The target is a DUF222 domain-containing protein from Actinomyces.

Target sequence: MSEMRLDWGSVRTLDGVGLDPGLVEAVVSARDMEQGHRDLMTLEGAVYYNRCLSEAALLVTSELVEAVCTGRCTVPCGLTMATDALYEISHGETASSETTLGSTGVADRCRDIIRDSLPRLYQTARSVTDDYTLASFVTITGLTDPDENRWNTFTQTLLDHNPEVLTADEVKNTRDWRTRNGGPAYEGCSWD

Starting minibinder sequence: FYRRLRKLERAGEIDFMNSIPMDLLLAISENLDSDTAFDLVMEALREGWSPEELRRRLKEAAAA

A model of the two together, with the target as the first chain:
Amino acid sequence: MSEMRLDWGSVRTLDGVGLDPGLVEAVVSARDMEQGHRDLMTLEGAVYYNRCLSEAALLVTSELVEAVCTGRCTVPCGLTMATDALYEISHGETASSETTLGSTGVADRCRDIIRDSLPRLYQTARSVTDDYTLASFVTITGLTDPDENRWNTFTQTLLDHNPEVLTADEVKNTRDWRTRNGGPAYEGCSWD
Amino acid sequence: FYRRLRKLERAGEIDFMNSIPMDLLLAISENLDSDTAFDLVMEALREGWSPEELRRRLKEAAAA
Repeated sequence: MSEMRLDWGSVRTLDGVGLDPGLVEAVVSARDMEQGHRDLMTLEGAVYYNRCLSEAALLVTSELVEAVCTGRCTVPCGLTMATDALYEISHGETASSETTLGSTGVADRCRDIIRDSLPRLYQTARSVTDDYTLASFVTITGLTDPDENRWNTFTQTLLDHNPEVLTADEVKNTRDWRTRNGGPAYEGCSWD
Repeated sequence: FYRRLRKLERAGEIDFMNSIPMDLLLAISENLDSDTAFDLVMEALREGWSPEELRRRLKEAAAA
């Protein structure tokens, strides 16, 4: 089974070529914010540019979730980068080029990968202090968790501790969105 | 500078990812300090510069 082997070169990016083998590790292990953002921009352009997901997003999502949940991300740099990527991926739609090639449902499959790790993601979020990073966790979990009570408990706990502006705004906006949508995100849902 | 732009994009105030090629964003990040890079990108978005015009302005800013 090839799915347990990390073969970055065999997964299709938006440019139709394989992904640079060291790119995800460079992102999660970032020690400098500016270089970390350059590596993140490279990853975004190849895999989830403008929330359009290539096939490579499946492996990228899996590896980012594992790095976040197992503490392999450097703090604050790597964790910020990894959750920024997951934020964009959780909003994603399958790239039309993938659909044309018969590779469908990539975005929902990425959200499934995130969903399968929600207990670990919620636990990791408890230790996050950065406003931007915590705000990312709010949306990542809010777009993927079908358990309304679990997500409401998480976000209410954050509100009870007087979160900073970005996190507070994200809780409000994602709650409003979930109410209009009737739950978490899926392919073709309305974002407005 | 990238985080600042992303915060504004998340707030719905700009849409920079559709307007500026990723290779040009990387070049800006490599050649300018964060504040100058941010100001350049914001001006490009406000003025509607083409990628070619932004590339020229990047060269001018990097030479200063």

None of these binders has been made or tested, so all structures and binding effects are computed predictions.

Would I20L, in a binder loop, help or hurt the interaction with the target?

Prediction: Neither, really. I20 only grazes the target's Y49, while L20 forms a backbone hydrogen bond to it, with no evident benefit. The starting design remains the template, the best design so far and the one on which each trial builds.

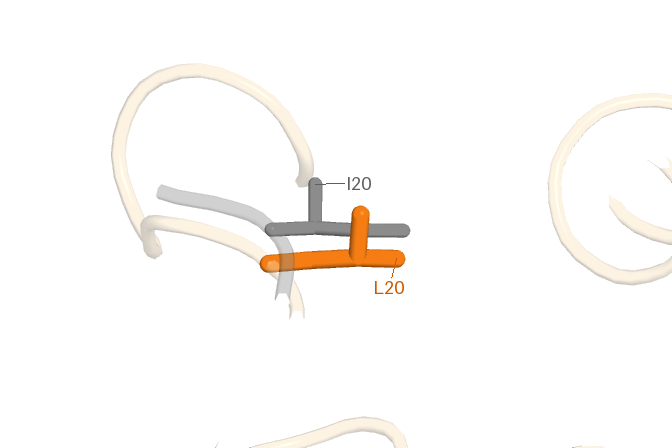
I20L is shown with the old side chain gray and the new one orange; target residues, blue in close-ups, are too distant to appear here. In every panel, a dashed line is a polar contact in that particular model; the description keeps to bonds found in a majority of the models.

Do R3W and R10A in the binder's first helix, with L26V in its second, strengthen its hold on the target?

Prediction: No, modelled binding gets far weaker. In the template, R3 and R10 form salt bridges with the target's D130 and D84, respectively, and L26 rests against its R38 and M41. The variant cannot be placed reliably. Losing charge pairs is a plausible cause, but no single substitution can be blamed.

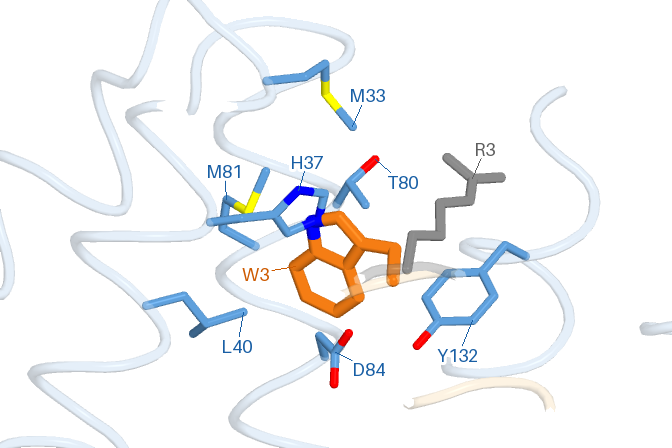
R3W is overlaid on the template's pose, near target residues including H37, T80 and Y132.

In brief, what is the expected effect of E30D, in the binder's second helix?

Prediction: Essentially no effect on binding. E30 hardly reaches the target's R38, whereas D30 forms a salt bridge with it. The binder's S29 meanwhile loses its hydrogen bond and packing with R38, so gain and loss may cancel. The template keeps E30.

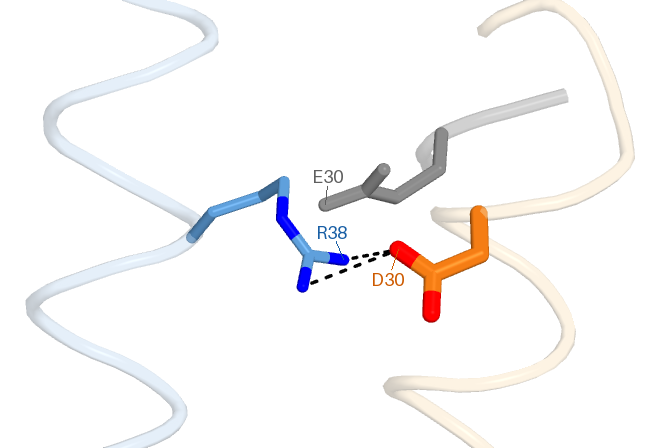
E30D is shown with the target's R38.

After R10V in the first helix, M17Y in a loop and M22W in the second helix, does the binder bind more or less avidly?

Prediction: Far less avidly, it seems. The template's R10 pairs with the target's D84, M17 lies against its Y49 and N50, and M22 nestles among its M41, E44, G45 and Y49. No dependable complex emerges for the variant. Lost charge or added bulk could be responsible, and this trial cannot separate them.

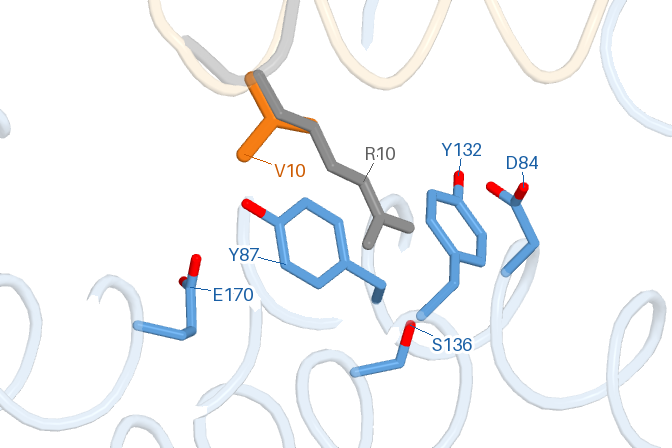
R10V is overlaid on the template's pose, with target residues D84, Y87, Y132, S136 and E170.

What is the call on R6Y, in the binder's first helix: keep, cut or indifferent?

Prediction: Cut; computed binding worsens sharply. R6 forms salt bridges with the target's E44 and E88 and leans on its Y132. The variant's placement is uncertain, but a neutral tyrosine probably cannot stand in for a positive charge between acidic side chains.

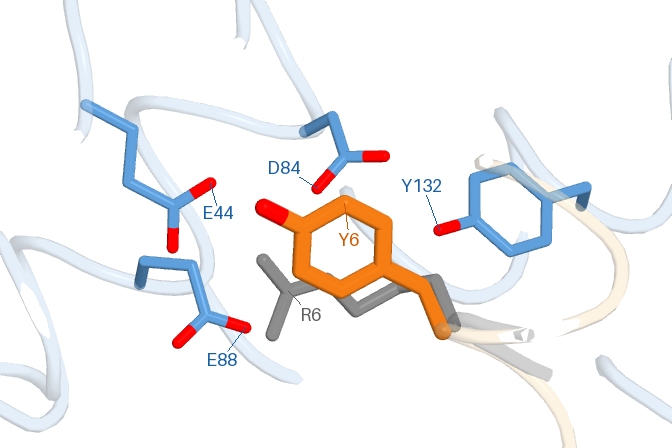
R6Y is overlaid on the template's pose, with target residues E44, D84, E88 and Y132.

Would F1M at the binder's N-terminus, M17Q in its loop and E30M in its second helix together help or hurt?

Prediction: Help, and by a lot. Q17 preserves methionine's backbone hydrogen bond to the target's Y49 and its packing against N50. It stops packing against Y49, but adds hydrogen bonds to the target's E88 and N50 backbone, which suggests that an amide suits this polar spot. The binder's I20 also gains a backbone hydrogen bond to Y49, while S29 loses its packing against the target's R38.

M1 gives up phenylalanine's faint contact with the target's E34, and M30, like E30, only skims R38. The contacts point to Q17, though this trial alone cannot assign credit. All three substitutions enter the template.

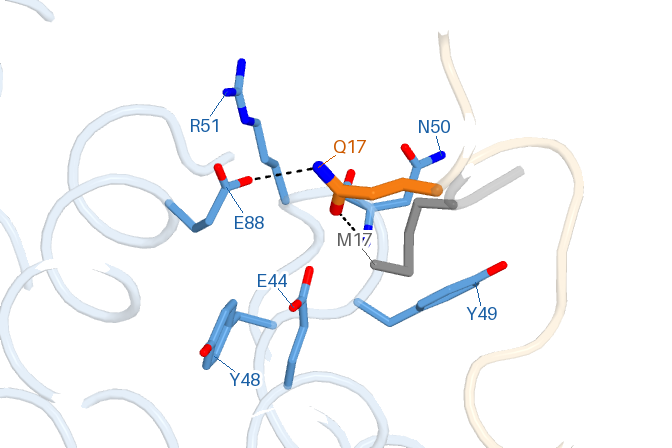
M17Q is shown with target residues E44, Y48, Y49, N50, R51 and E88.

Does M22R, in the second helix, strengthen the binder's grip?

Prediction: No, binding is expected to weaken greatly. M22 fits against the target's M41, E44, G45 and Y49, whereas arginine retains only E44 and G45. In the binder's loop, Q17 stops packing against the target's N50 and I20 loses its bond to Y49. A charged group seems ill suited to this largely nonpolar patch.

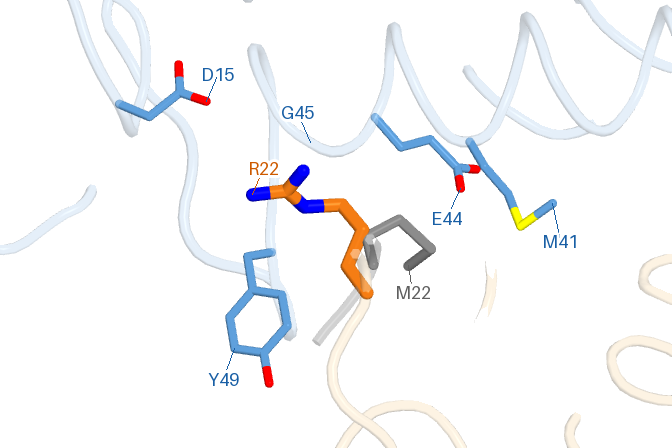
M22R is shown with target residues D15, M41, E44, G45 and Y49.

What effect is expected from M30E, which returns glutamate to the binder's second helix?

Prediction: Binding should stay about the same. Either side chain merely brushes the target's R38, and the binder's S29 regains its packing there. Methionine at position 30 therefore seems to have contributed little to the earlier gain, although it stays in the template.

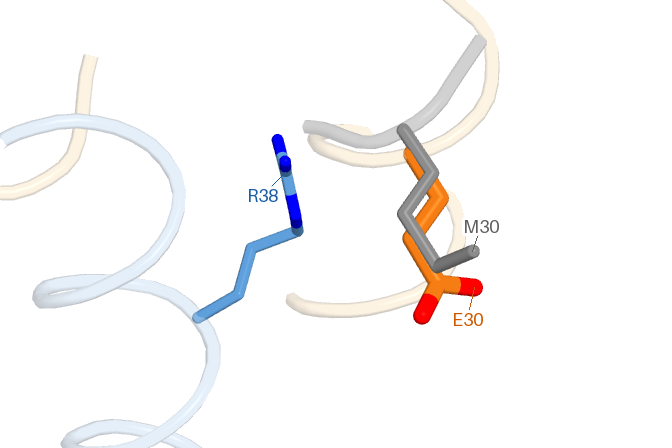
M30E is shown with the target's R38.

After R10Q, in the first helix, does the binder hold the target more or less avidly?

Prediction: Much less avidly, it appears. Besides its salt bridge to the target's D84, R10 lies against Y87 and Y132 and hydrogen-bonds to Y132 and S136. Glutamine is polar but shorter and uncharged, so it probably cannot sustain this network. The variant has no trustworthy placement.

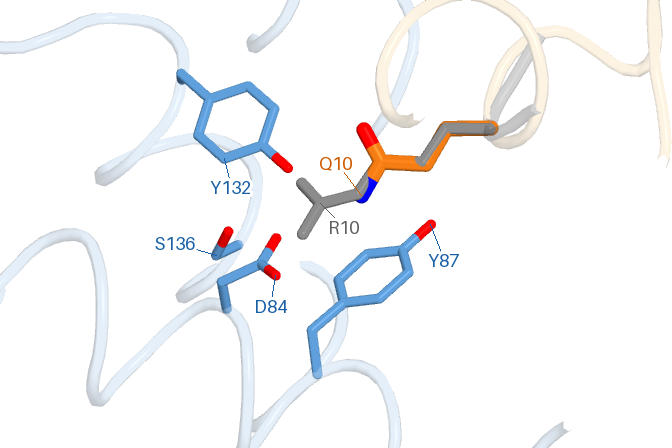
R10Q is overlaid on the template's pose, with target residues D84, Y87, Y132 and S136.

Keep, cut or indifferent: R3M, M22R and A63S, in the binder's first, second and fourth helices?

Prediction: Cut; modelled binding is far worse. M3 lies against the target's H37 and Y132 but lacks arginine's salt bridge to D130. R22 keeps the target's G45 and Y49 while losing M41 and E44, and the binder's loop again sheds contacts. Position 63 makes no lasting contact before or after. M22R is harmful alone, so it may be enough to explain the result.

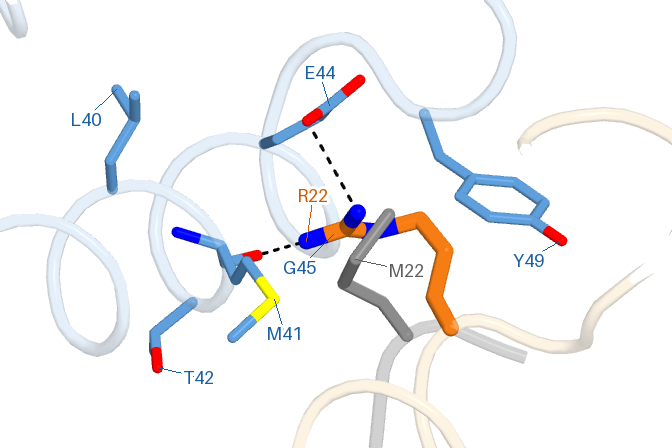
M22R is shown with target residues L40, M41, T42, E44, G45 and Y49.

Would R10L, in the binder's first helix, help or hurt the interaction?

Prediction: Hurt, severely. Leucine could in principle pack against the target's Y87 and Y132 as arginine does, but it offers nothing to D84 or S136. No reliable arrangement is found, which suggests that hydrophobic contact alone is insufficient here.

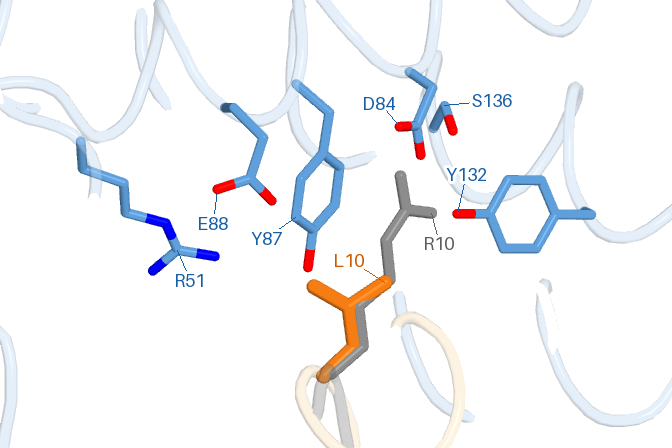
R10L is overlaid on the template's pose, near target residues including D84, Y87, Y132 and S136.

Does R3F, in the first helix, tighten the binder's hold?

Prediction: No, computed binding gets much weaker. Phenylalanine keeps contact with the target's Y132 and adds H37 and T80, but the salt bridge to D130 disappears. The extra packing apparently cannot repay the lost charge pair.

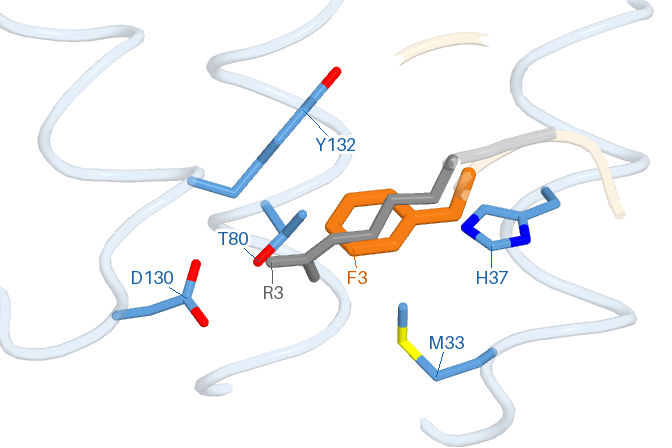
R3F is shown with target residues M33, H37, T80, D130 and Y132.

What is the expected effect of M1F, which restores the binder's original N-terminal residue?

Prediction: It is expected to enhance binding. M1 has no persistent target contact, while F1 lightly touches the target's E34 and M41. The binder's S29 regains packing against the target's R38, and Q17 loses its backbone hydrogen bond to Y49. These small shifts do not clearly explain the gain. F1 joins the template.

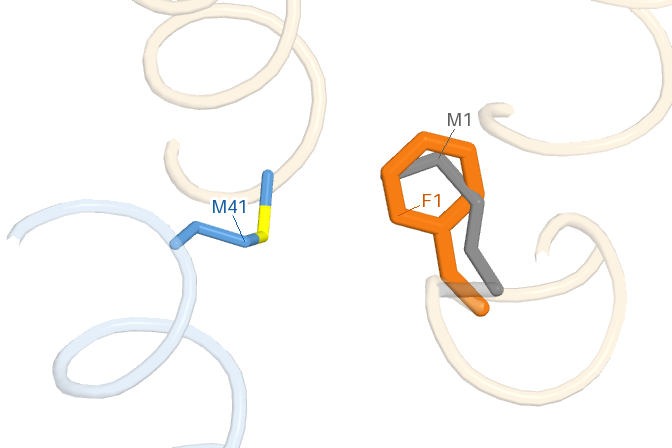
M1F is shown with the target's M41.

With R10Y in its first helix, does the binder bind more or less avidly?

Prediction: Far less avidly, it seems. Tyrosine still meets the target's Y87, and now packs against L166 and E170, hydrogen-bonding to the latter. Arginine's links to D84, Y132 and S136 are gone, however. The binder's Q17 trades the target's E88 for E44 and stops packing against N50, and L26 parts from the target's R38. The new contacts appear to be poor compensation.

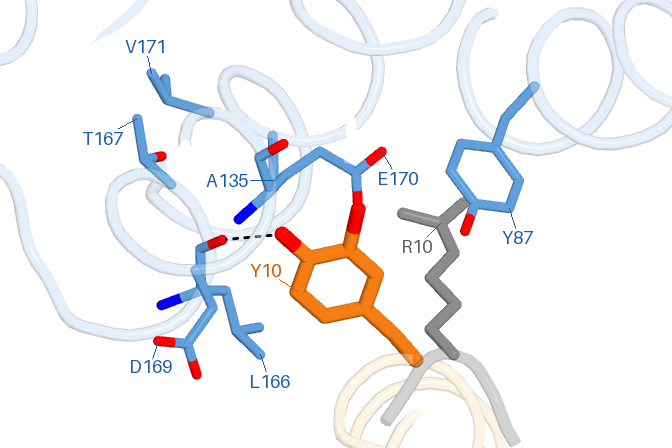
R10Y is shown near target residues including Y87, L166 and E170.

What is the call on M22R, in the second helix, now that the template carries F1: keep, cut or indifferent?

Prediction: Cut; expected binding falls steeply. Of methionine's partners on the target, arginine keeps only M41. The binder's Q17 loses contacts with the target's Y49 and N50, although S29 gains a hydrogen bond to R38. Once more, arginine seems to fit badly and to disturb the neighboring loop.

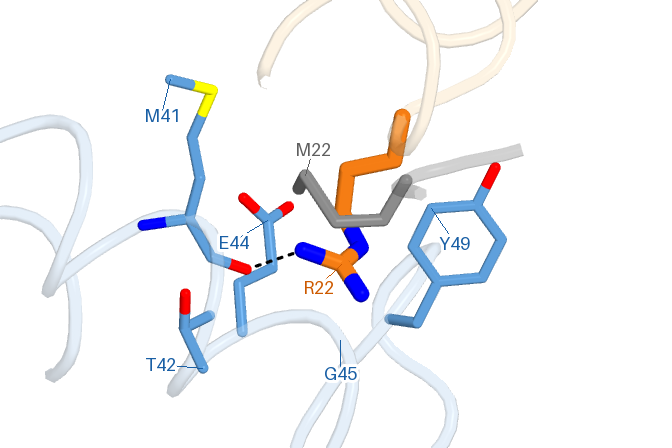
M22R is shown with target residues M41, T42, E44, G45 and Y49.

Would R10W, in the binder's first helix, help or hurt?

Prediction: Hurt, greatly. The variant finds no convincing position on the target. Tryptophan is large and can donate a hydrogen bond, but it is rigid and neutral, so it presumably cannot reproduce arginine's pairing with the target's D84 beside Y87 and Y132.

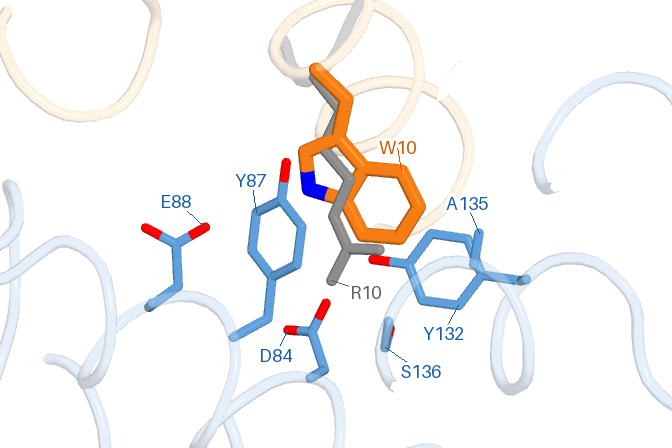
R10W is overlaid on the template's pose, near target residues including D84, Y87, Y132 and S136.

The best design overall carries M17Q and E30M and is predicted to bind far better than the start, with a confidently modelled interface.

Final sequence: FYRRLRKLERAGEIDFQNSIPMDLLLAISMNLDSDTAFDLVMEALREGWSPEELRRRLKEAAAA

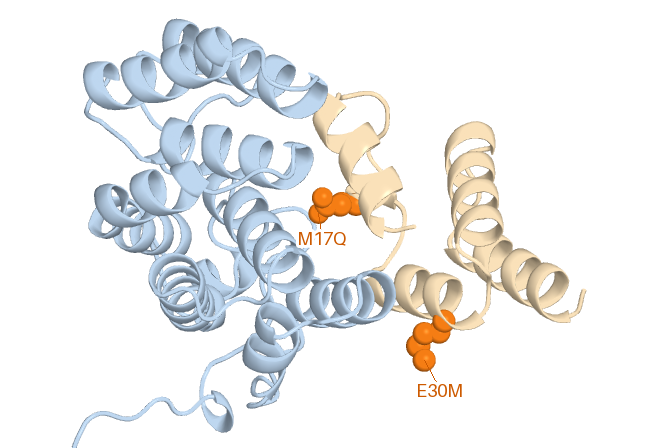
The final complex is shown with the target pale blue, the binder pale orange and the side chains from M17Q and E30M as orange spheres.

The predictions favor a binder whose first helix presents arginines to the target's acidic residues around Y132: R3 to D130, R6 to E44, D84 and E88, and R10 to D84. They also favor glutamine at binder position 17, where it hydrogen-bonds to the target's E88 and N50 backbone. M17Q is the likeliest source of the large gain, since reversing either companion substitution does no harm.

In the second helix, the predictions favor a flexible, nonpolar methionine at position 22, against the target's M41, E44, G45 and Y49. The binder's Y2, K7, N18 and L26 add contacts, though none is varied alone. Phenylalanine is preferred to methionine at position 1, while position 20 tolerates leucine and position 30 accepts glutamate, aspartate or methionine.

The changes to avoid are arginine at binder position 22 and neutral replacements for the arginines at 3, 6 and 10. Even where an aromatic ring adds new packing, predicted binding is far poorer without the charge.